Client: My target is a polyketide cyclase from Devosia. The site mixes charged side chains, small hydroxyl groups and aromatic rings, mostly along a helix. How does a minibinder cover that surface without stranding polar groups?

Target: MLEPHAIETYIDKPVTEVYRFLASPWNYPRWAAINAATFRQIGPLEWAGDTEFGPRIVRFSPPNGEGILDHAVYKAGEEPVMMPLRVTVDGNRTLVTFVFYRRPGMDDEQLASALEWIRTDFTALKSLLEV

Starting binder: MEDRRSRYSRSKQIEILEDVFTLMERLAKKFSKRYNSPKNEDELKKIEAIFMFRFDRLFDILRRVFSDDEEFQEIVDELIEAVERFLDRLFSR

Here is the predicted structure of the unmutated complex.
Amino acid sequence: MLEPHAIETYIDKPVTEVYRFLASPWNYPRWAAINAATFRQIGPLEWAGDTEFGPRIVRFSPPNGEGILDHAVYKAGEEPVMMPLRVTVDGNRTLVTFVFYRRPGMDDEQLASALEWIRTDFTALKSLLEV
Amino acid sequence: MEDRRSRYSRSKQIEILEDVFTLMERLAKKFSKRYNSPKNEDELKKIEAIFMFRFDRLFDILRRVFSDDEEFQEIVDELIEAVERFLDRLFSR
């Protein structure tokens, strides 16, 4: 079993608004580290775009009523690993939880870098939604 | 009263600013450590490009959060420019 690392943030908006924003792949480049000008749909749930580490595919979860926003970011030809992204009610606000799994061979510095990247994504997300 | 002033409350601006500065501090520490470790000039250039891309994302957040606040707009712009020049000079060599 891969080692899990949960990252959380609270967004001062209703869960339905946060889910609607995150469930649209068109919004993904606004808060995630992918070049918006290159981001395009290539399949029913698959989008492609350029990152600082080269081209990647993003596979999204289908629309649902359960707050499930799991997605994978992977190179073409790799097996996608869906990592949990969930939104849940927390009173009048939304708890956003992402679980990152340490991959085999990933050292502590690489893990810390990935977690920092996720925290940057969450800060961007807060700045977009808490208007 | 005015919808224009409700884009961000002052407390939301401060909260996000604190998050961004925490992330900038952590990123600067990682850059300094990685800058001292590269094996060659090509690796150094890649490290610099990655960190500049990451700082640019943080700068974009600052620009968004303060874009409609005239009191801080000029100061935020000056801060971003100063940080960019600082990183260019101290971590690009």

Consultant: Compare each variant with the incumbent, the best design so far. Every structure and verdict here is computed, and no affinity is measured. Mutated residues are the binder's, and the partners they contact are the target's.

Client: Binder L23, in helix 1, rests against target R119 and T120. Binder F53, in helix 2, touches A33, E52 and W117. Is L23F+F53E predicted to bind worse?

Consultant: Yes, far worse, with no reliable placement. Phenylalanine may crowd its spot, or glutamate may sacrifice aromatic contact and repel target E52.

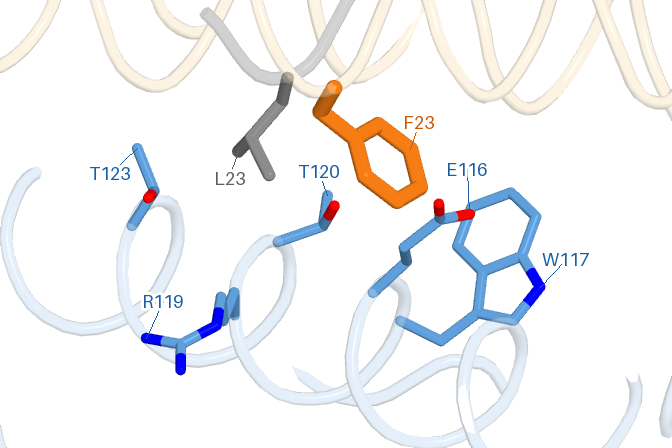
L23F near target E116, W117, R119, T120 and T123, with the old side chain gray, the new orange and the target's residues blue. Here and below, any dashes link polar atoms that lie close in one sampled model; some don't hold up in repeat predictions, and the text doesn't count them.

Client: Binder R54, in helix 2, pairs with E52, hydrogen-bonds to S113 and touches W117. Does L23Y+R54Y change the predicted hold?

Consultant: Yes, it loses hold badly, and no convincing complex emerges. An aromatic at 23 may be too bulky, but neither variant tests that alone.

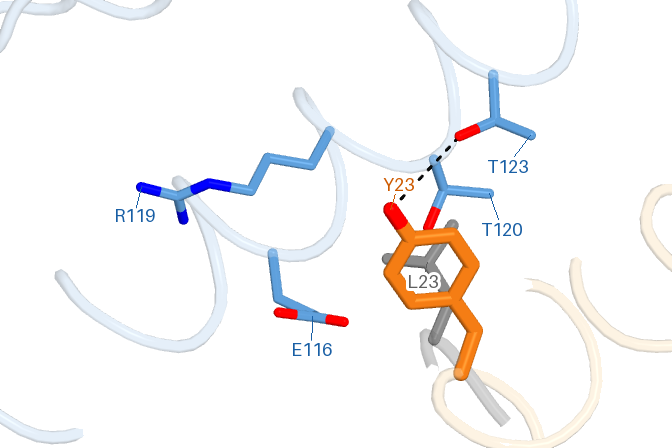
L23Y near target E116, R119, T120 and T123.

Client: Binder K30, in helix 1, forms a salt bridge with E116. Your predicted verdict on L23Q+K30F: tighter, looser or the same?

Consultant: Much tighter, making it the incumbent. Q23 keeps leucine's contacts and adds hydrogen bonds to T120 and T123, whose hydroxyls plausibly suit an amide. F30 lies against S113, while binder R26 takes over the E116 bridge. R54 loses its bridge to E52. Neither mutation can claim sole credit.

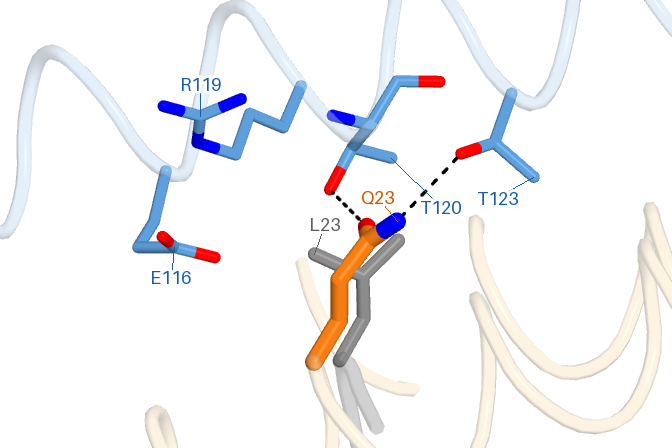
L23Q near target E116, R119, T120 and T123.

Client: R54 now hydrogen-bonds to S113 and touches W117. Would R54Q hurt predicted binding?

Consultant: No, it should help, and we carry it forward. Q54 retains only W117, but binder L58 reaches T120, and Q23 trades some hydrogen bonds for new ones to E116. Shedding a long, unpaired cation may let the helices settle better.

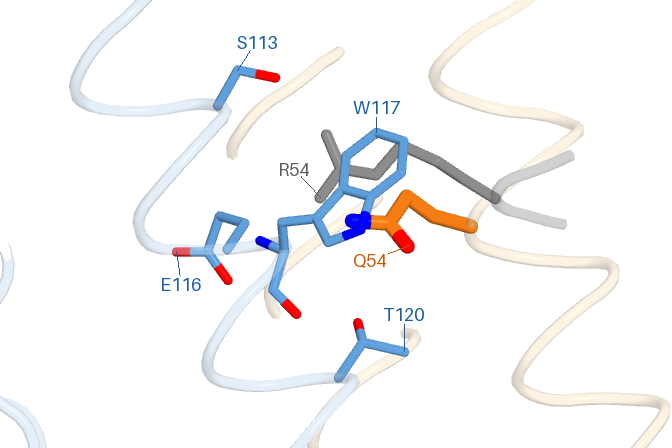
R54Q near target S113, E116, W117 and T120.

Client: Binder K33, in helix 1, has no lasting partner. Is K33R expected to help or hurt?

Consultant: Neither. Arginine keeps the charge and finds no partner either, so the incumbent stays.

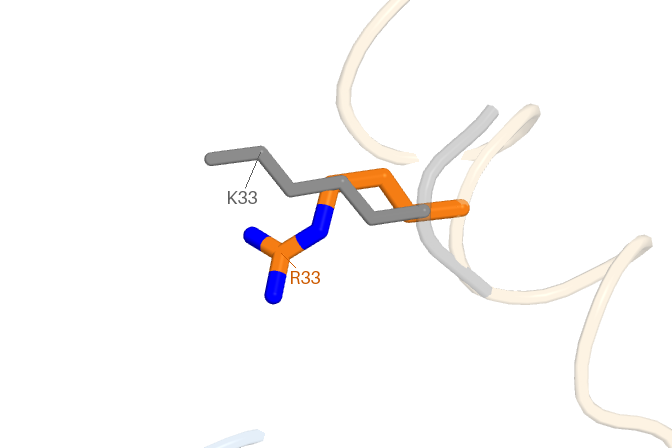
K33R, with no target residue near enough to draw.

Client: Binder D19, in helix 1, grazes T123 and K126. R64, in helix 2, hydrogen-bonds to S127 and touches L128. Does D19E+R64I weaken the modelled interaction?

Consultant: Yes, greatly. E19 reaches K126, but I64 loses both partners. The likelier culprit is isoleucine, which is short and has no side-chain donor.

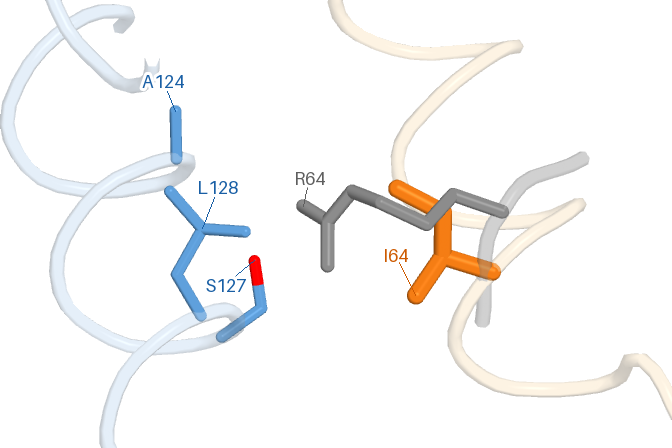
R64I near target A124, S127 and L128.

Client: Binder R26, in helix 1, bridges to E116 and lies against the like-charged R119. Is R26D a worse binder in the predictions?

Consultant: Yes, far worse. Aspartate puts negative charge beside E116, and Q23 loses its bonds to that residue. Pairing with E116 apparently matters more than avoiding R119.

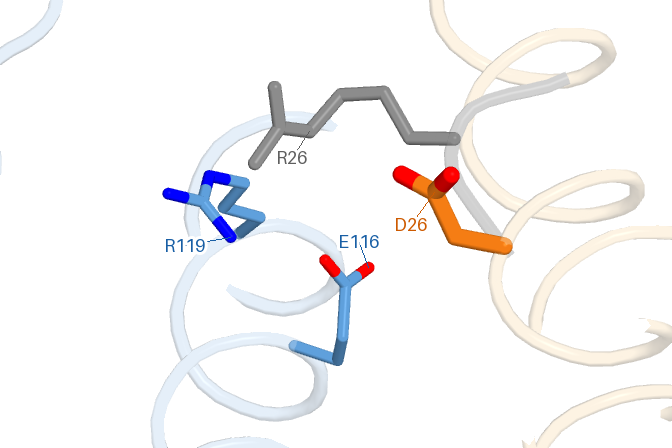
R26D near target E116 and R119.

Client: Binder S32, in helix 1, and F86, in helix 3, make no sustained target contact. Does S32E+F86Y alter the computed hold?

Consultant: Not really. Both replacements stay off the interface, and we keep the incumbent.

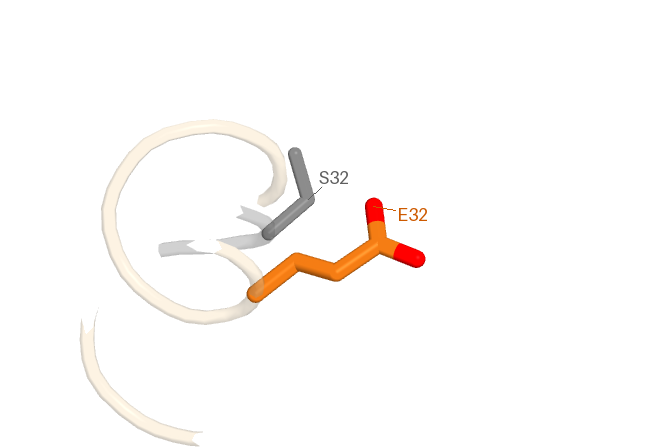
S32E, with no target residue within drawing range.

Client: Binder L58, in helix 2, sits against T120 and T123, and R26 has its E116 bridge. What is the predicted verdict on R26K+L58I?

Consultant: Looser. K26 keeps the bridge but leaves R119, I58 only skims T120, and Q23 loses its E116 bonds. Shape seems to count alongside charge and hydrophobicity, though either mutation could be responsible.

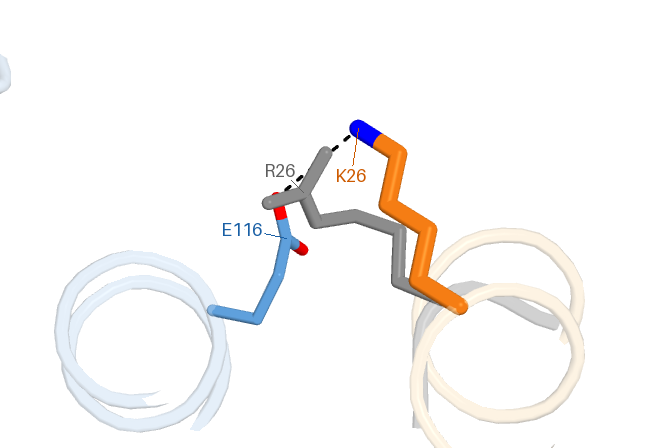
R26K near target E116, with the old binder laid onto the new pose.

Client: Binder L27, in helix 1, brushes E116 and T120, while R64 engages S127 and L128. Would L27H+R64Q hurt in the model?

Consultant: Yes, it is predicted to hurt. H27 finds no partner, and Q64 bonds to the S127 backbone but misses L128. Q23 again lets go of E116. Arginine's reach may matter at 64, although histidine could share the blame.

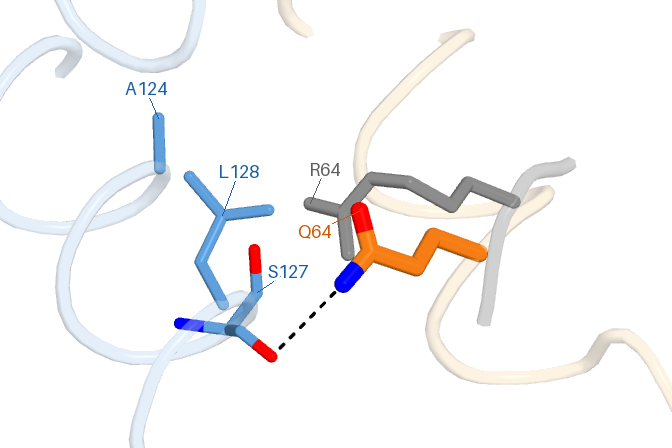
R64Q near target A124, S127 and L128.

Client: Binder K39, in a loop, has no regular partner, and I50, in helix 2, touches W117. Should we expect K39A+I50L to help or hurt?

Consultant: Neither, so it is not kept. L50 contacts target F53 as well as W117, suggesting that either aliphatic side chain suits these rings. A39 stays clear.

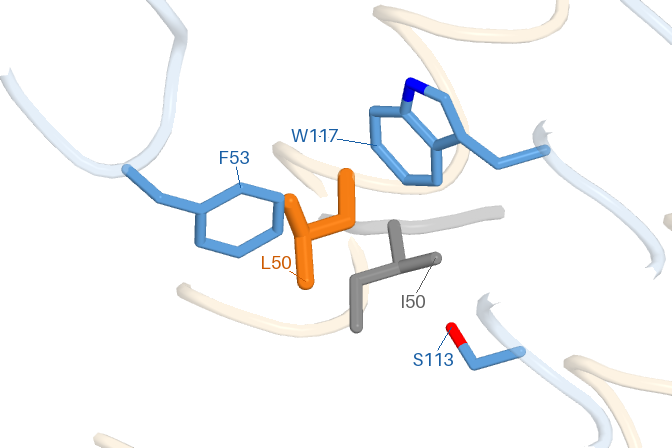
I50L near target F53, S113 and W117.

Client: Binder R57, in helix 2, bridges to D121, hydrogen-bonds to the W31 backbone and touches A33 and T120. Binder V65 grazes S127. Does R57Q+V65L weaken predicted binding?

Consultant: Yes, severely. The binder docks differently, with Q57 against target S24 and W26, and L65 disengaged. Neutral glutamine cannot replace the salt bridge, which may anchor the original arrangement.

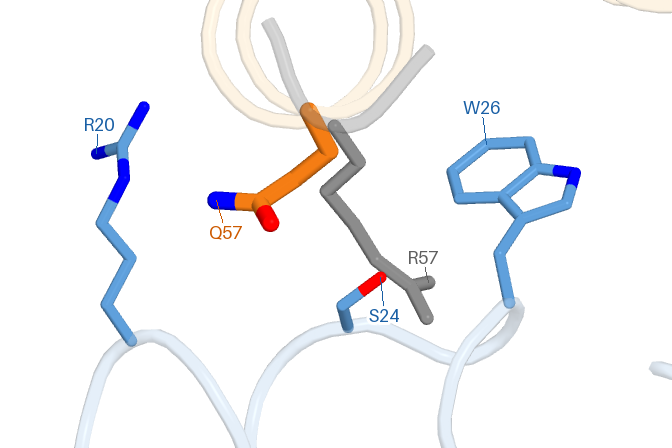
R57Q near target R20, S24 and W26, with the old binder laid onto the new pose.

Client: With R57 holding D121 and L58 on the two threonines, is R57G+L58Y expected to bind worse?

Consultant: Yes, far worse, and its placement is uncertain. Glycine removes the side chain and can destabilize a helix, while tyrosine may crowd the threonines.

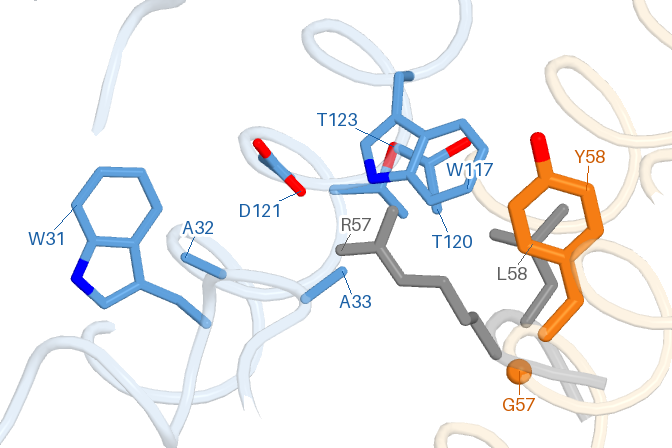
R57G+L58Y near target W31, A33, T120, D121 and T123, with the variant laid onto the earlier design's pose.

Client: Binder I16, in helix 1, leans on S127. Does I16V+R57E change the modelled hold?

Consultant: Yes, it loosens sharply. V16 loses contact, and in a different docking E57 pairs with target R20, beside S24 and W26. Repulsion from D121 probably disfavors the original site.

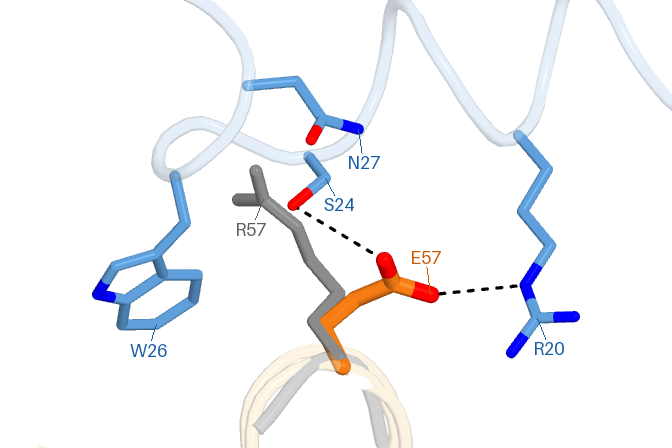
R57E near target R20, S24, W26 and N27, with the old binder laid onto the new pose.

Client: What is the computed verdict on R57W, again replacing the partner of D121 and W31?

Consultant: Much looser, with no trustworthy docking. This single mutation suggests that bulk cannot substitute for arginine's charge and hydrogen-bonding geometry.

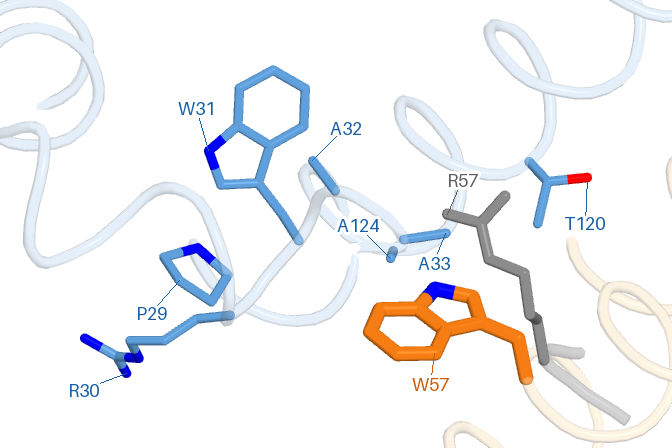
R57W near target W31, A32, A33, T120 and A124.

Client: Binder F30 covers A112 and S113. Would F30Y hurt predicted binding?

Consultant: No, likely no real effect, so F30 stays. Tyrosine keeps both contacts and hydrogen-bonds to the E109 backbone, perhaps merely replacing a bond to water.

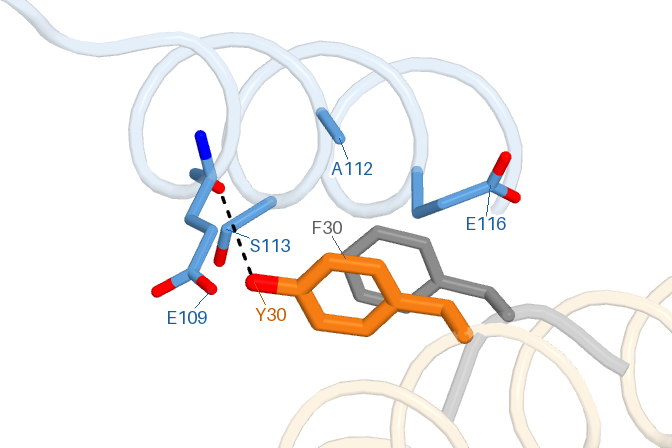
F30Y near target E109, A112, S113 and E116.

Client: Is R57E alone, at the position facing D121, predicted to help or hurt?

Consultant: It hurts greatly. E57 again pairs with target R20 in a different docking, so the charge reversal is damaging even without I16V.

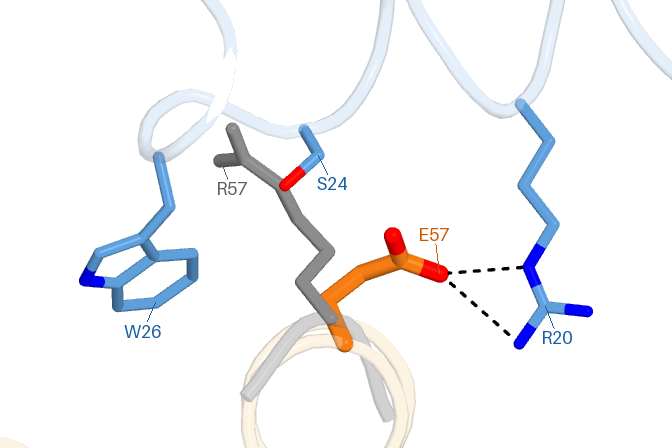
R57E near target R20, S24 and W26, with the old binder laid onto the new pose.

Client: Binder R34, in helix 1, only brushes E109, as D19 does T123 and K126. Does D19E+R34A weaken the computed interaction?

Consultant: No, it tightens, giving a new incumbent. E19 reaches K126, A34 and F30 settle against E109, and binder K39 bridges to E109. Trimming arginine may allow a closer approach, though credit remains shared. D19E's presence here also points to R64I as the earlier liability.

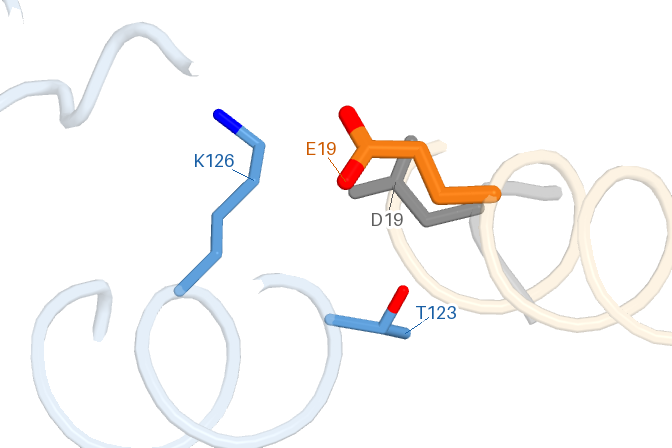
D19E near target T123 and K126.

Client: Binder Q23 hydrogen-bonds to E116 and T120 and touches R119. Is Q23N predicted to bind worse?

Consultant: Yes, far worse. N23 keeps none of those partners and bonds only to T123, while R26 loses its E116 bridge. The same amide, one carbon shorter, apparently cannot span this network.

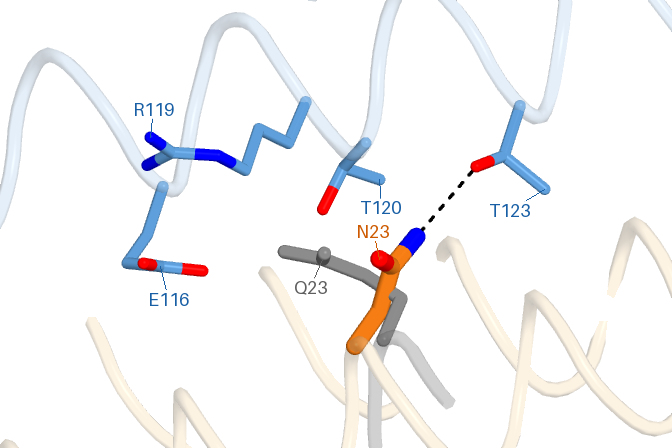
Q23N near target E116, R119, T120 and T123.

Client: Which design comes out best overall?

Consultant: The one carrying D19E+L23Q+K30F+R34A+R54Q. It is predicted to bind far better than the start, with a confidently modelled interface.

Final binder: MEDRRSRYSRSKQIEILEEVFTQMERLAKFFSKAYNSPKNEDELKKIEAIFMFQFDRLFDILRRVFSDDEEFQEIVDELIEAVERFLDRLFSR

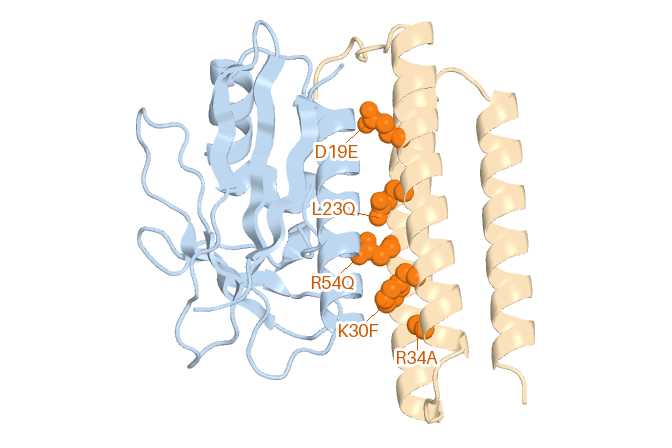
The final complex, with the target pale blue, the binder pale orange and side chains that differ from the start as orange spheres.

Client: What does this target want from a binder?

Consultant: The predictions favor binder R57 for target D121 and W31, a positive residue at 26 for E116, and glutamine's full reach at 23 for E116 and T120. Neutral Q54 is preferred to arginine beside W117. Position 30 accepts phenylalanine or tyrosine, and 50 isoleucine or leucine. Evidence from paired mutations also supports keeping binder F53, L58 and R64, and combining E19 with a small residue at 34.

They disfavor replacing R57, putting an acid at 26 or shortening Q23, and, less certainly, aromatics at 23. The mutations tried away from the interface bring no predicted gain.